The target is a DUF3052 domain-containing protein from a Candidatus Saccharibacteria bacterium.

Target sequence: MARYSDKSLVNKLGLKTDMTSMFLHAPDEYYEALGIPVQLSDVKQYEFMHAFFTDKSRMAKEAPILVRNLADKGMLWISWPKKSAQKIVPSDITEQDLRDIFLPLGVVDIKVCAVTDVWSGLKFTWRKK

Starting nanobody, numbered sequentially along the chain: DVQLVESGGGSVQAGGSLRLSCAASGRTFSIYSMAWFRQAPGKEREFVVAIIWSGGSTSYADSVKGRFTISVDNAKDTVYLQMNSLKPEDTAVYYCAAQALDLATGLFEMYWGLGTQVTVSS

In silico complex, binder last:
């Protein structure tokens, strides 16, 4: 029974098939659940980005790059393993680490949800002035 | 900053097979996805297949599903396209494309190879 048949993941994330999108470090189960074809977009900035991290140091290093490639009004989802999944996917990341790393870059968190049984997600958008 | 070199093109009879390769080289810091496109004479370039570099998720155009298979060799920074049951309609120049992070600019860029000719005769 594959979770990709649950349309709610695409709706939870706000992903539409006509969006320019970029997926980084995503596990196979995410693509299966998402159910949307992979395509390359020849664009400079992305309307939808979703990156997965287990290592806080790597997340901190890559965060400025992700935000730099985020389109004006774009959605940036960042995922990290649930506390309950630590034995499956060990991680040193907490939800507050996401805020500590991303908020200084000019984005603000607006939504949290379970992405899969293993992964949590926090949605960022550009901070309004 | 990324150079893509295709190989494996050639002529084959309908029903035959070819295997294309695309090797990435140069100073690339992260390849995120790679794809094959093709352009037949007098037509616009069209999508064939893409693969996410990590994890291996794939997406195929309907016209090639079941006949073409994409795969990667991460150790060689190379993507392959196995083309089976070839038809005259598959005749085209096949281009490799990569979406990669340019560490000099901090932006994702799309890189293109020069193409390799595939000719399928009836």
């Amino acid at each position: 029974m594959a979770r990709y048949s649950d349309k709610s993941l695409v709706n939870k994330l706000g992903l539409k098939t006509d969006m320019t999108s970029m997926f980084l470090h995503a596990p196979d189960e995410y693509y299966e659940a998402l159910g949307i074809p992979v395509q390359l977009s020849d664009v400079k900035q992305y309307e939808f980005m979703h990156a997965f991290f287990t290592d806080k140091s790597r997340m901190a290093k890559e965060a400025p790059i992700l935000v730099r490639n985020l389109a004006d009004k774009g959605m940036l989802w960042i995922s990290w393993p649930k506390k309950s999944a630590q034995k499956i996917v060990p991680s040193d990341i907490t939800e507050q680490d996401l805020r500590d790393i991303f908020l200084p870059l000019g984005v603000v968190d607006i939504k949290v949800c379970a992405v899969t049984d293993v992964w949590s997600g926090l949605k960022f958008t550009w901070r309004k002035k | 900053d990324v150079q893509l070199v295709e190989s494996g093109g050639g002529s084959v009879q309908a029903g035959g097979s070819l295997r294309l390769s695309c090797a990435a080289s140069g100073r690339t810091f992260s390849i995120y996805s790679m794809a094959w496109f093709r352009q037949a004479p007098g037509k616009e370039r069209e999508f064939v297949v893409a693969i996410i570099w990590s994890g291996g998720s794939t997406s195929y155009a309907d016209s090639v599903k079941g006949r073409f298979t994409i795969s990667v060799d991460n150790a060689k920074d190379t993507v392959y396209l196995q083309m089976n049951s070839l038809k005259p309609e598959d005749t085209a120049v096949y281009y490799c494309a990569a979406q990669a992070l340019d560490l000099a600019t901090g932006l994702f860029e799309m890189y293109w190879g020069l193409g390799t000719q595939v000719t399928v005769s009836s």

All structures and binding effects here are computed, not measured, and may be mistaken.

We begin with G55→V in the nanobody's CDR2, and predicted affinity is essentially unchanged. Glycine grazes the target's D28, while valine also reaches A26 and Y31, but only faintly. Elsewhere, contacts with target P37 and Y46 slip away. The starting design remains our reference, the best so far.

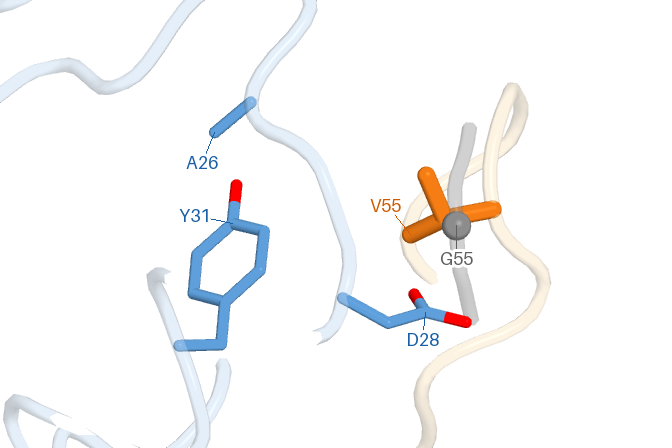
G55→V near target A26, D28 and Y31, with the old side chain gray, the new one orange and target residues blue. These views use one predicted model apiece and draw its polar contacts as dashes; the text follows the consensus of the predictions, so the two can differ.

The next variant pairs Y32→Q in CDR1 with L107→Y in CDR3. Computed binding goes up. Binder position 32 trades nonpolar contact with target M22 and L24 for hydrogen bonds to Y31 and the F23 backbone. Tyrosine 107 lies against target R68, as leucine did. Either edit could be responsible, and both enter the reference.

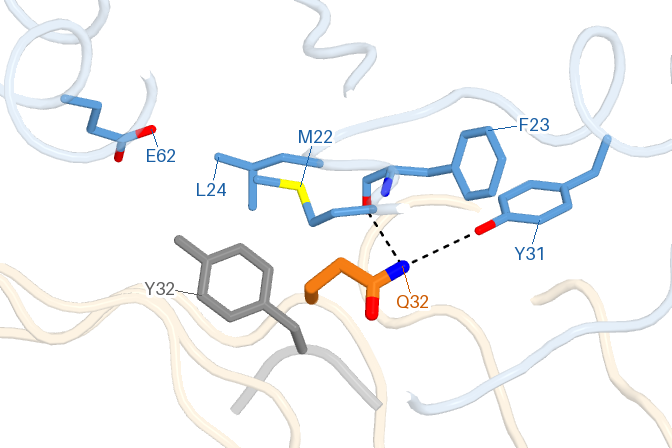
Y32→Q with target M22, F23, L24, Y31 and E62.

With S59→V in CDR2 and L101→R and G106→W in CDR3, the modelled interaction gets much weaker, and no reliable pose emerges. In the reference, these positions sit by target V38, by E62 and I65, and near I65, R68 and N69, respectively. Added charge or bulk around I65 may be the trouble, but we cannot separate the edits.

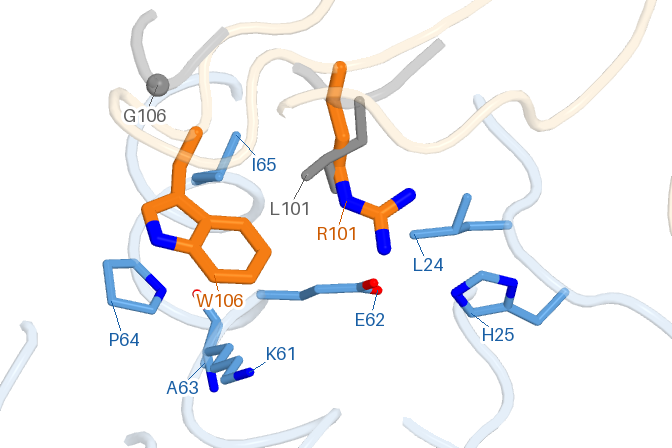
L101→R and G106→W overlaid on the reference pose, around target E62 and I65.

Now G55→V returns alongside Y107→I. The predicted effect is strongly negative, leaving the nanobody's placement uncertain. Since valine 55 was harmless earlier, suspicion falls on isoleucine, whose early branch may fit against target R68 less well than leucine or tyrosine.

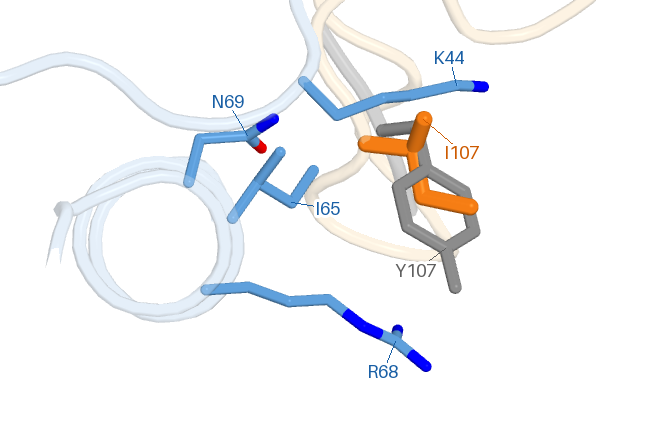
Y107→I overlaid on the reference pose, near target K44, I65, R68 and N69.

For G55→S alone, predicted affinity is higher. Serine settles against target D28 and Y31, where glycine made only passing contact nearby, and binder L101 picks up target L24. A small polar group plausibly suits this partly charged spot better than valine does. We keep it.

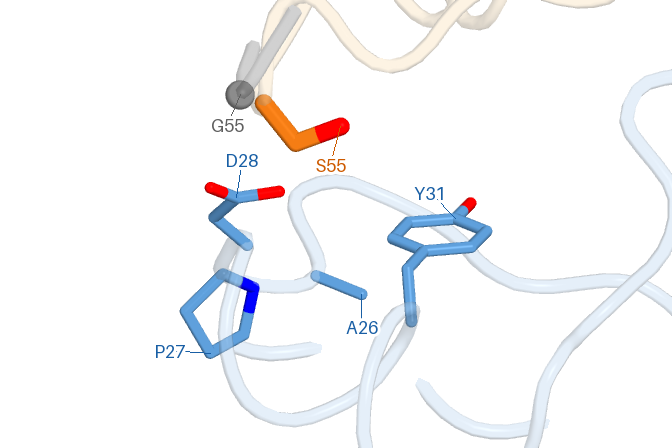
G55→S beside target A26, P27, D28 and Y31.

Next comes I52→F in CDR2, and computed binding goes down sharply. The ring keeps isoleucine's contacts with target Y31 and V38 and adds L40. However, binder S30 loses its hydrogen bond to target R58, and binder Q32 its bond to the F23 backbone. In this setting, the extra bulk may unsettle CDR1.

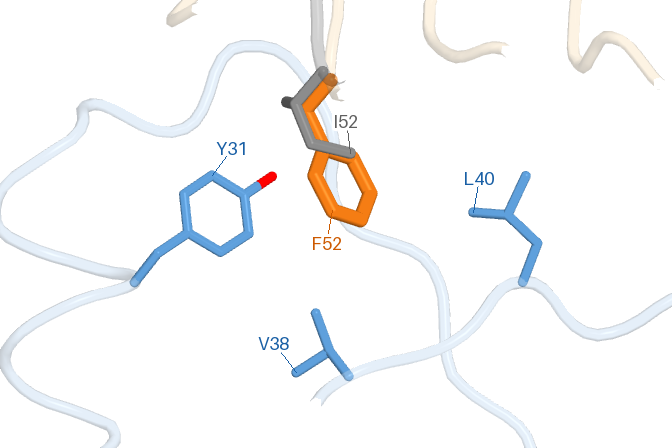
I52→F among target Y31, V38 and L40.

Changing CDR3 with A97→M, Q99→V and M110→T makes the modelled interaction far weaker, with no dependable structure. All three original residues lie near target L40. Glutamine also hydrogen-bonds to target Y46 and the S41 backbone, which valine's side chain cannot do. That is a plausible cause, though untested alone.

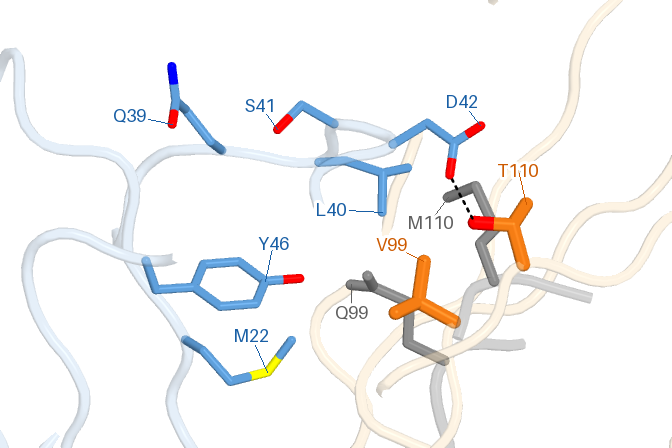
Q99→V and M110→T around target M22, L40, S41, D42 and Y46.

When we try G106→L, the predicted effect is negative. This position's backbone hydrogen bond moves from target R68 to N69, and binder T105 takes over at R68. Farther away, binder S30 loses its bonds to target R58 and E62, and binder S54 leaves H25. Those losses may outweigh the local gains.

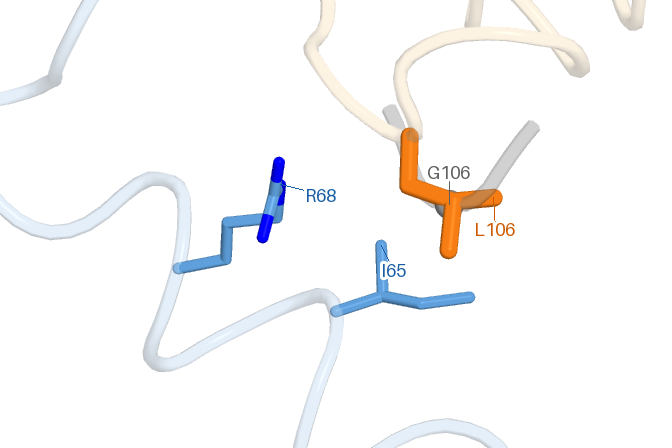
G106→L beside target I65 and R68.

After S33→A in CDR1, predicted affinity is much lower. Alanine actually meets target L40 more closely than serine did, while binder S30 and S55 lose contact with target E62 and Y31, respectively. These changes do not readily explain so large a drop.

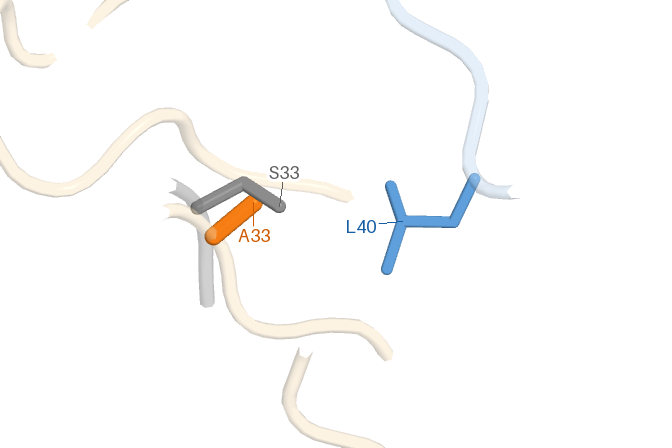
S33→A next to target L40.

With S57→G in CDR2, computed binding goes up. Serine's hydrogen bond to target D28 disappears, and glycine merely brushes V38. The contacts offer no explanation, though a more flexible backbone might help the loop settle. Glycine joins the reference.

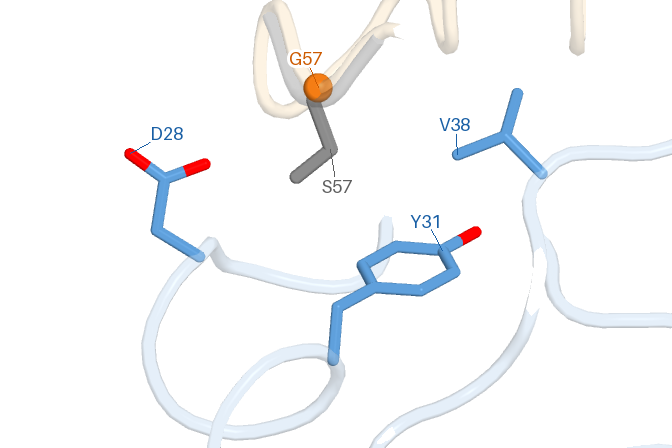
S57→G near target D28, Y31 and V38.

The CDR3 edits L103→E, T105→R and Y107→R together have a strongly negative predicted effect, and the pose becomes unreliable. Leucine 103 had rested against target E62 and I65, while the other two positions skimmed R68. Each new residue would face a like charge, so repulsion is a reasonable guess.

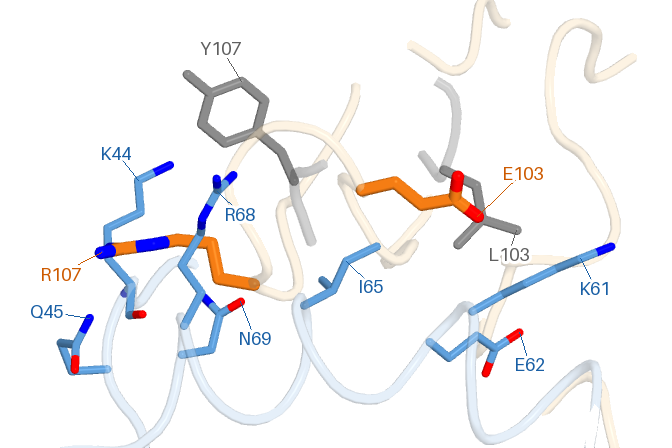
L103→E and Y107→R overlaid on the reference pose, near target E62, I65 and R68.

Take A35→L in CDR1 with S59→N in CDR2. The modelled interaction gets much weaker, again without a trustworthy arrangement. The original small side chains fit against target L40 and V38, respectively, and either larger replacement could crowd that hydrophobic stretch.

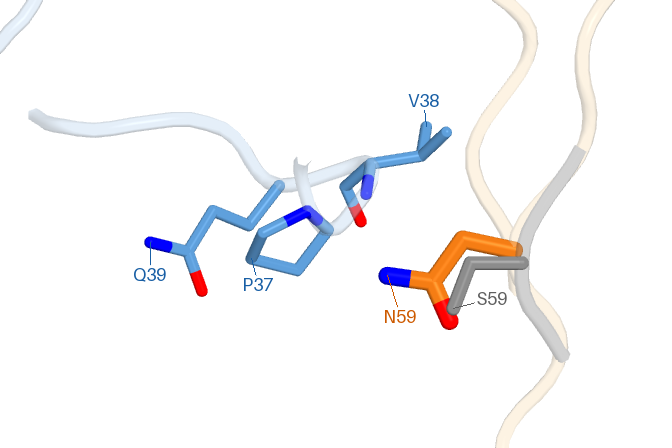
S59→N overlaid on the reference pose, by target P37, V38 and Q39.

Now we revisit I52→F, accompanied by S54→D. Predicted affinity is higher. The pose shifts, and phenylalanine reaches target F23 and L40 as well as Y31 and V38. Binder position 54 exchanges a hydrogen bond to the target's A26 backbone for bonds to H25's side chain and backbone. Binder S55 takes over at A26, and framework F47 meets target V38 and Q39, although binder S30 loses its bonds.

The ring's effect evidently depends on its surroundings, which now include both D54 and G57. Both new edits are carried forward.

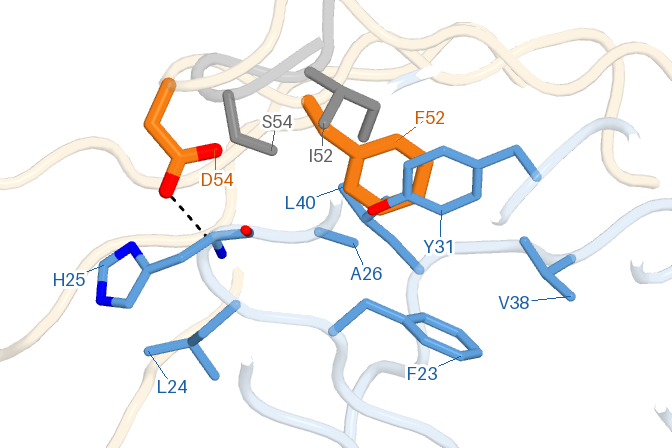
I52→F and S54→D with target F23, H25, A26, Y31, V38 and L40.

Staying in CDR2, we combine D54→E, S55→T and G57→D. Computed binding goes down steeply, and the complex cannot be placed with confidence. These positions had hydrogen-bonded to target H25, A26 and D28, respectively. Longer or branched side chains may spoil that geometry, and the new aspartate could repel D28.

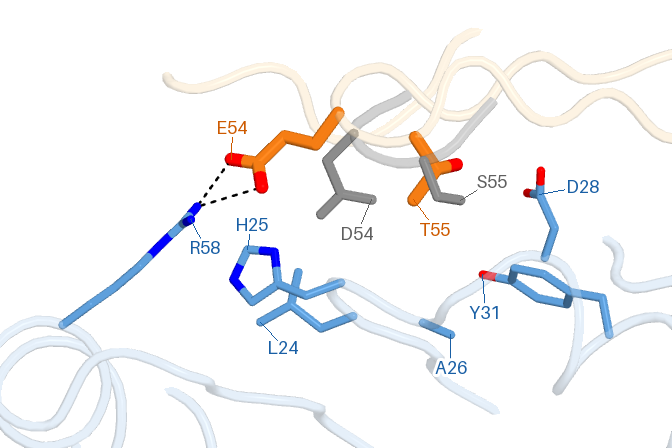
D54→E and S55→T near target H25, A26, D28 and Y31.

Another variant brings together Q32→I, W53→L and G106→L, one in each CDR, and the predicted effect is positive. Isoleucine gives up glutamine's bond to the target's F23 backbone and restores nonpolar contact with M22 and L24. Binder position 53 has no lasting target contact either way, and position 106 keeps its backbone bond to target N69.

Leucine 106 was unfavorable alone in an earlier background, so the hydrophobic fit at 32 is a tempting but unproven explanation. All three edits enter the reference.

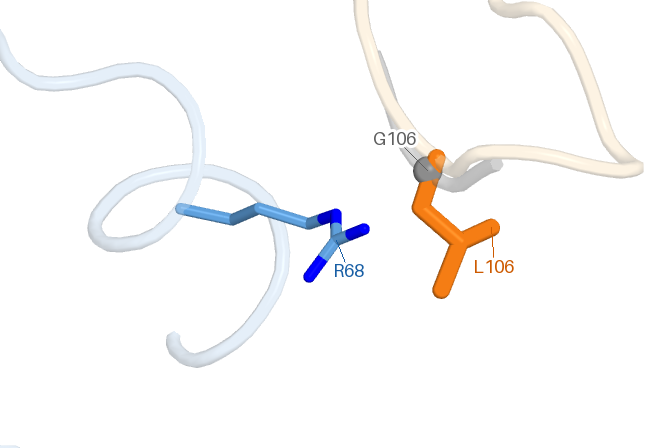
G106→L beside target R68.

With F52→L, S55→G and S59→A in CDR2, predicted affinity is far lower. Leucine retains target Y31 and V38 but misses F23 and L40. Removing the serines costs hydrogen bonds to the target's A26 and V38 backbones, and binder F47 loses V38 and Q39. New CDR3 contacts apparently cannot compensate.

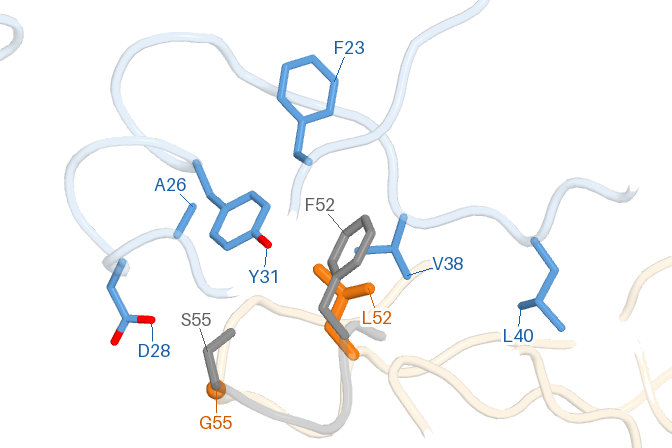
F52→L and S55→G with target F23, A26, D28, Y31, V38 and L40.

The best design overall is therefore the reference we reached with Q32→I, W53→L and G106→L. It also carries F52, D54, S55, G57 and Y107. Its computed binding is far stronger than the starting nanobody's, and its interface is predicted with confidence.

Final sequence: DVQLVESGGGSVQAGGSLRLSCAASGRTFSIISMAWFRQAPGKEREFVVAIFLDSGGTSYADSVKGRFTISVDNAKDTVYLQMNSLKPEDTAVYYCAAQALDLATLYFEMYWGLGTQVTVSS

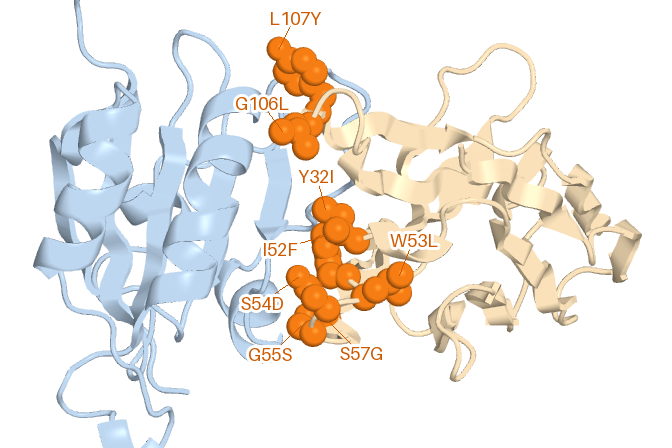
The final complex, with the target pale blue, the binder pale orange and side chains that differ from the start as orange spheres.

So what does this target want? The predictions favor hydrophobic cover for its M22, F23, L24, Y31, V38 and L40, supplied by binder I32, F47, F52 and M110, with small residues at 33, 35 and 59. The ring at 52 is favored only in the remodelled CDR2, where short polar D54 and S55 bond to target H25 and A26, and position 57 is glycine.

In CDR3, the favored design keeps Q99 hydrogen-bonded to target S41 and Y46, and E109 salt-bridged to K44. Binder L101 and F108 cover target I65, Y107 lies along R68, and the loop's backbone bonds to R68 and N69.

The predictions argue against alanine at binder position 33 and, less certainly because the edits came in groups, against enlarging 35 or 59, isoleucine at 107, stripping out the polar anchors, and placing like charges opposite target D28, E62 or R68.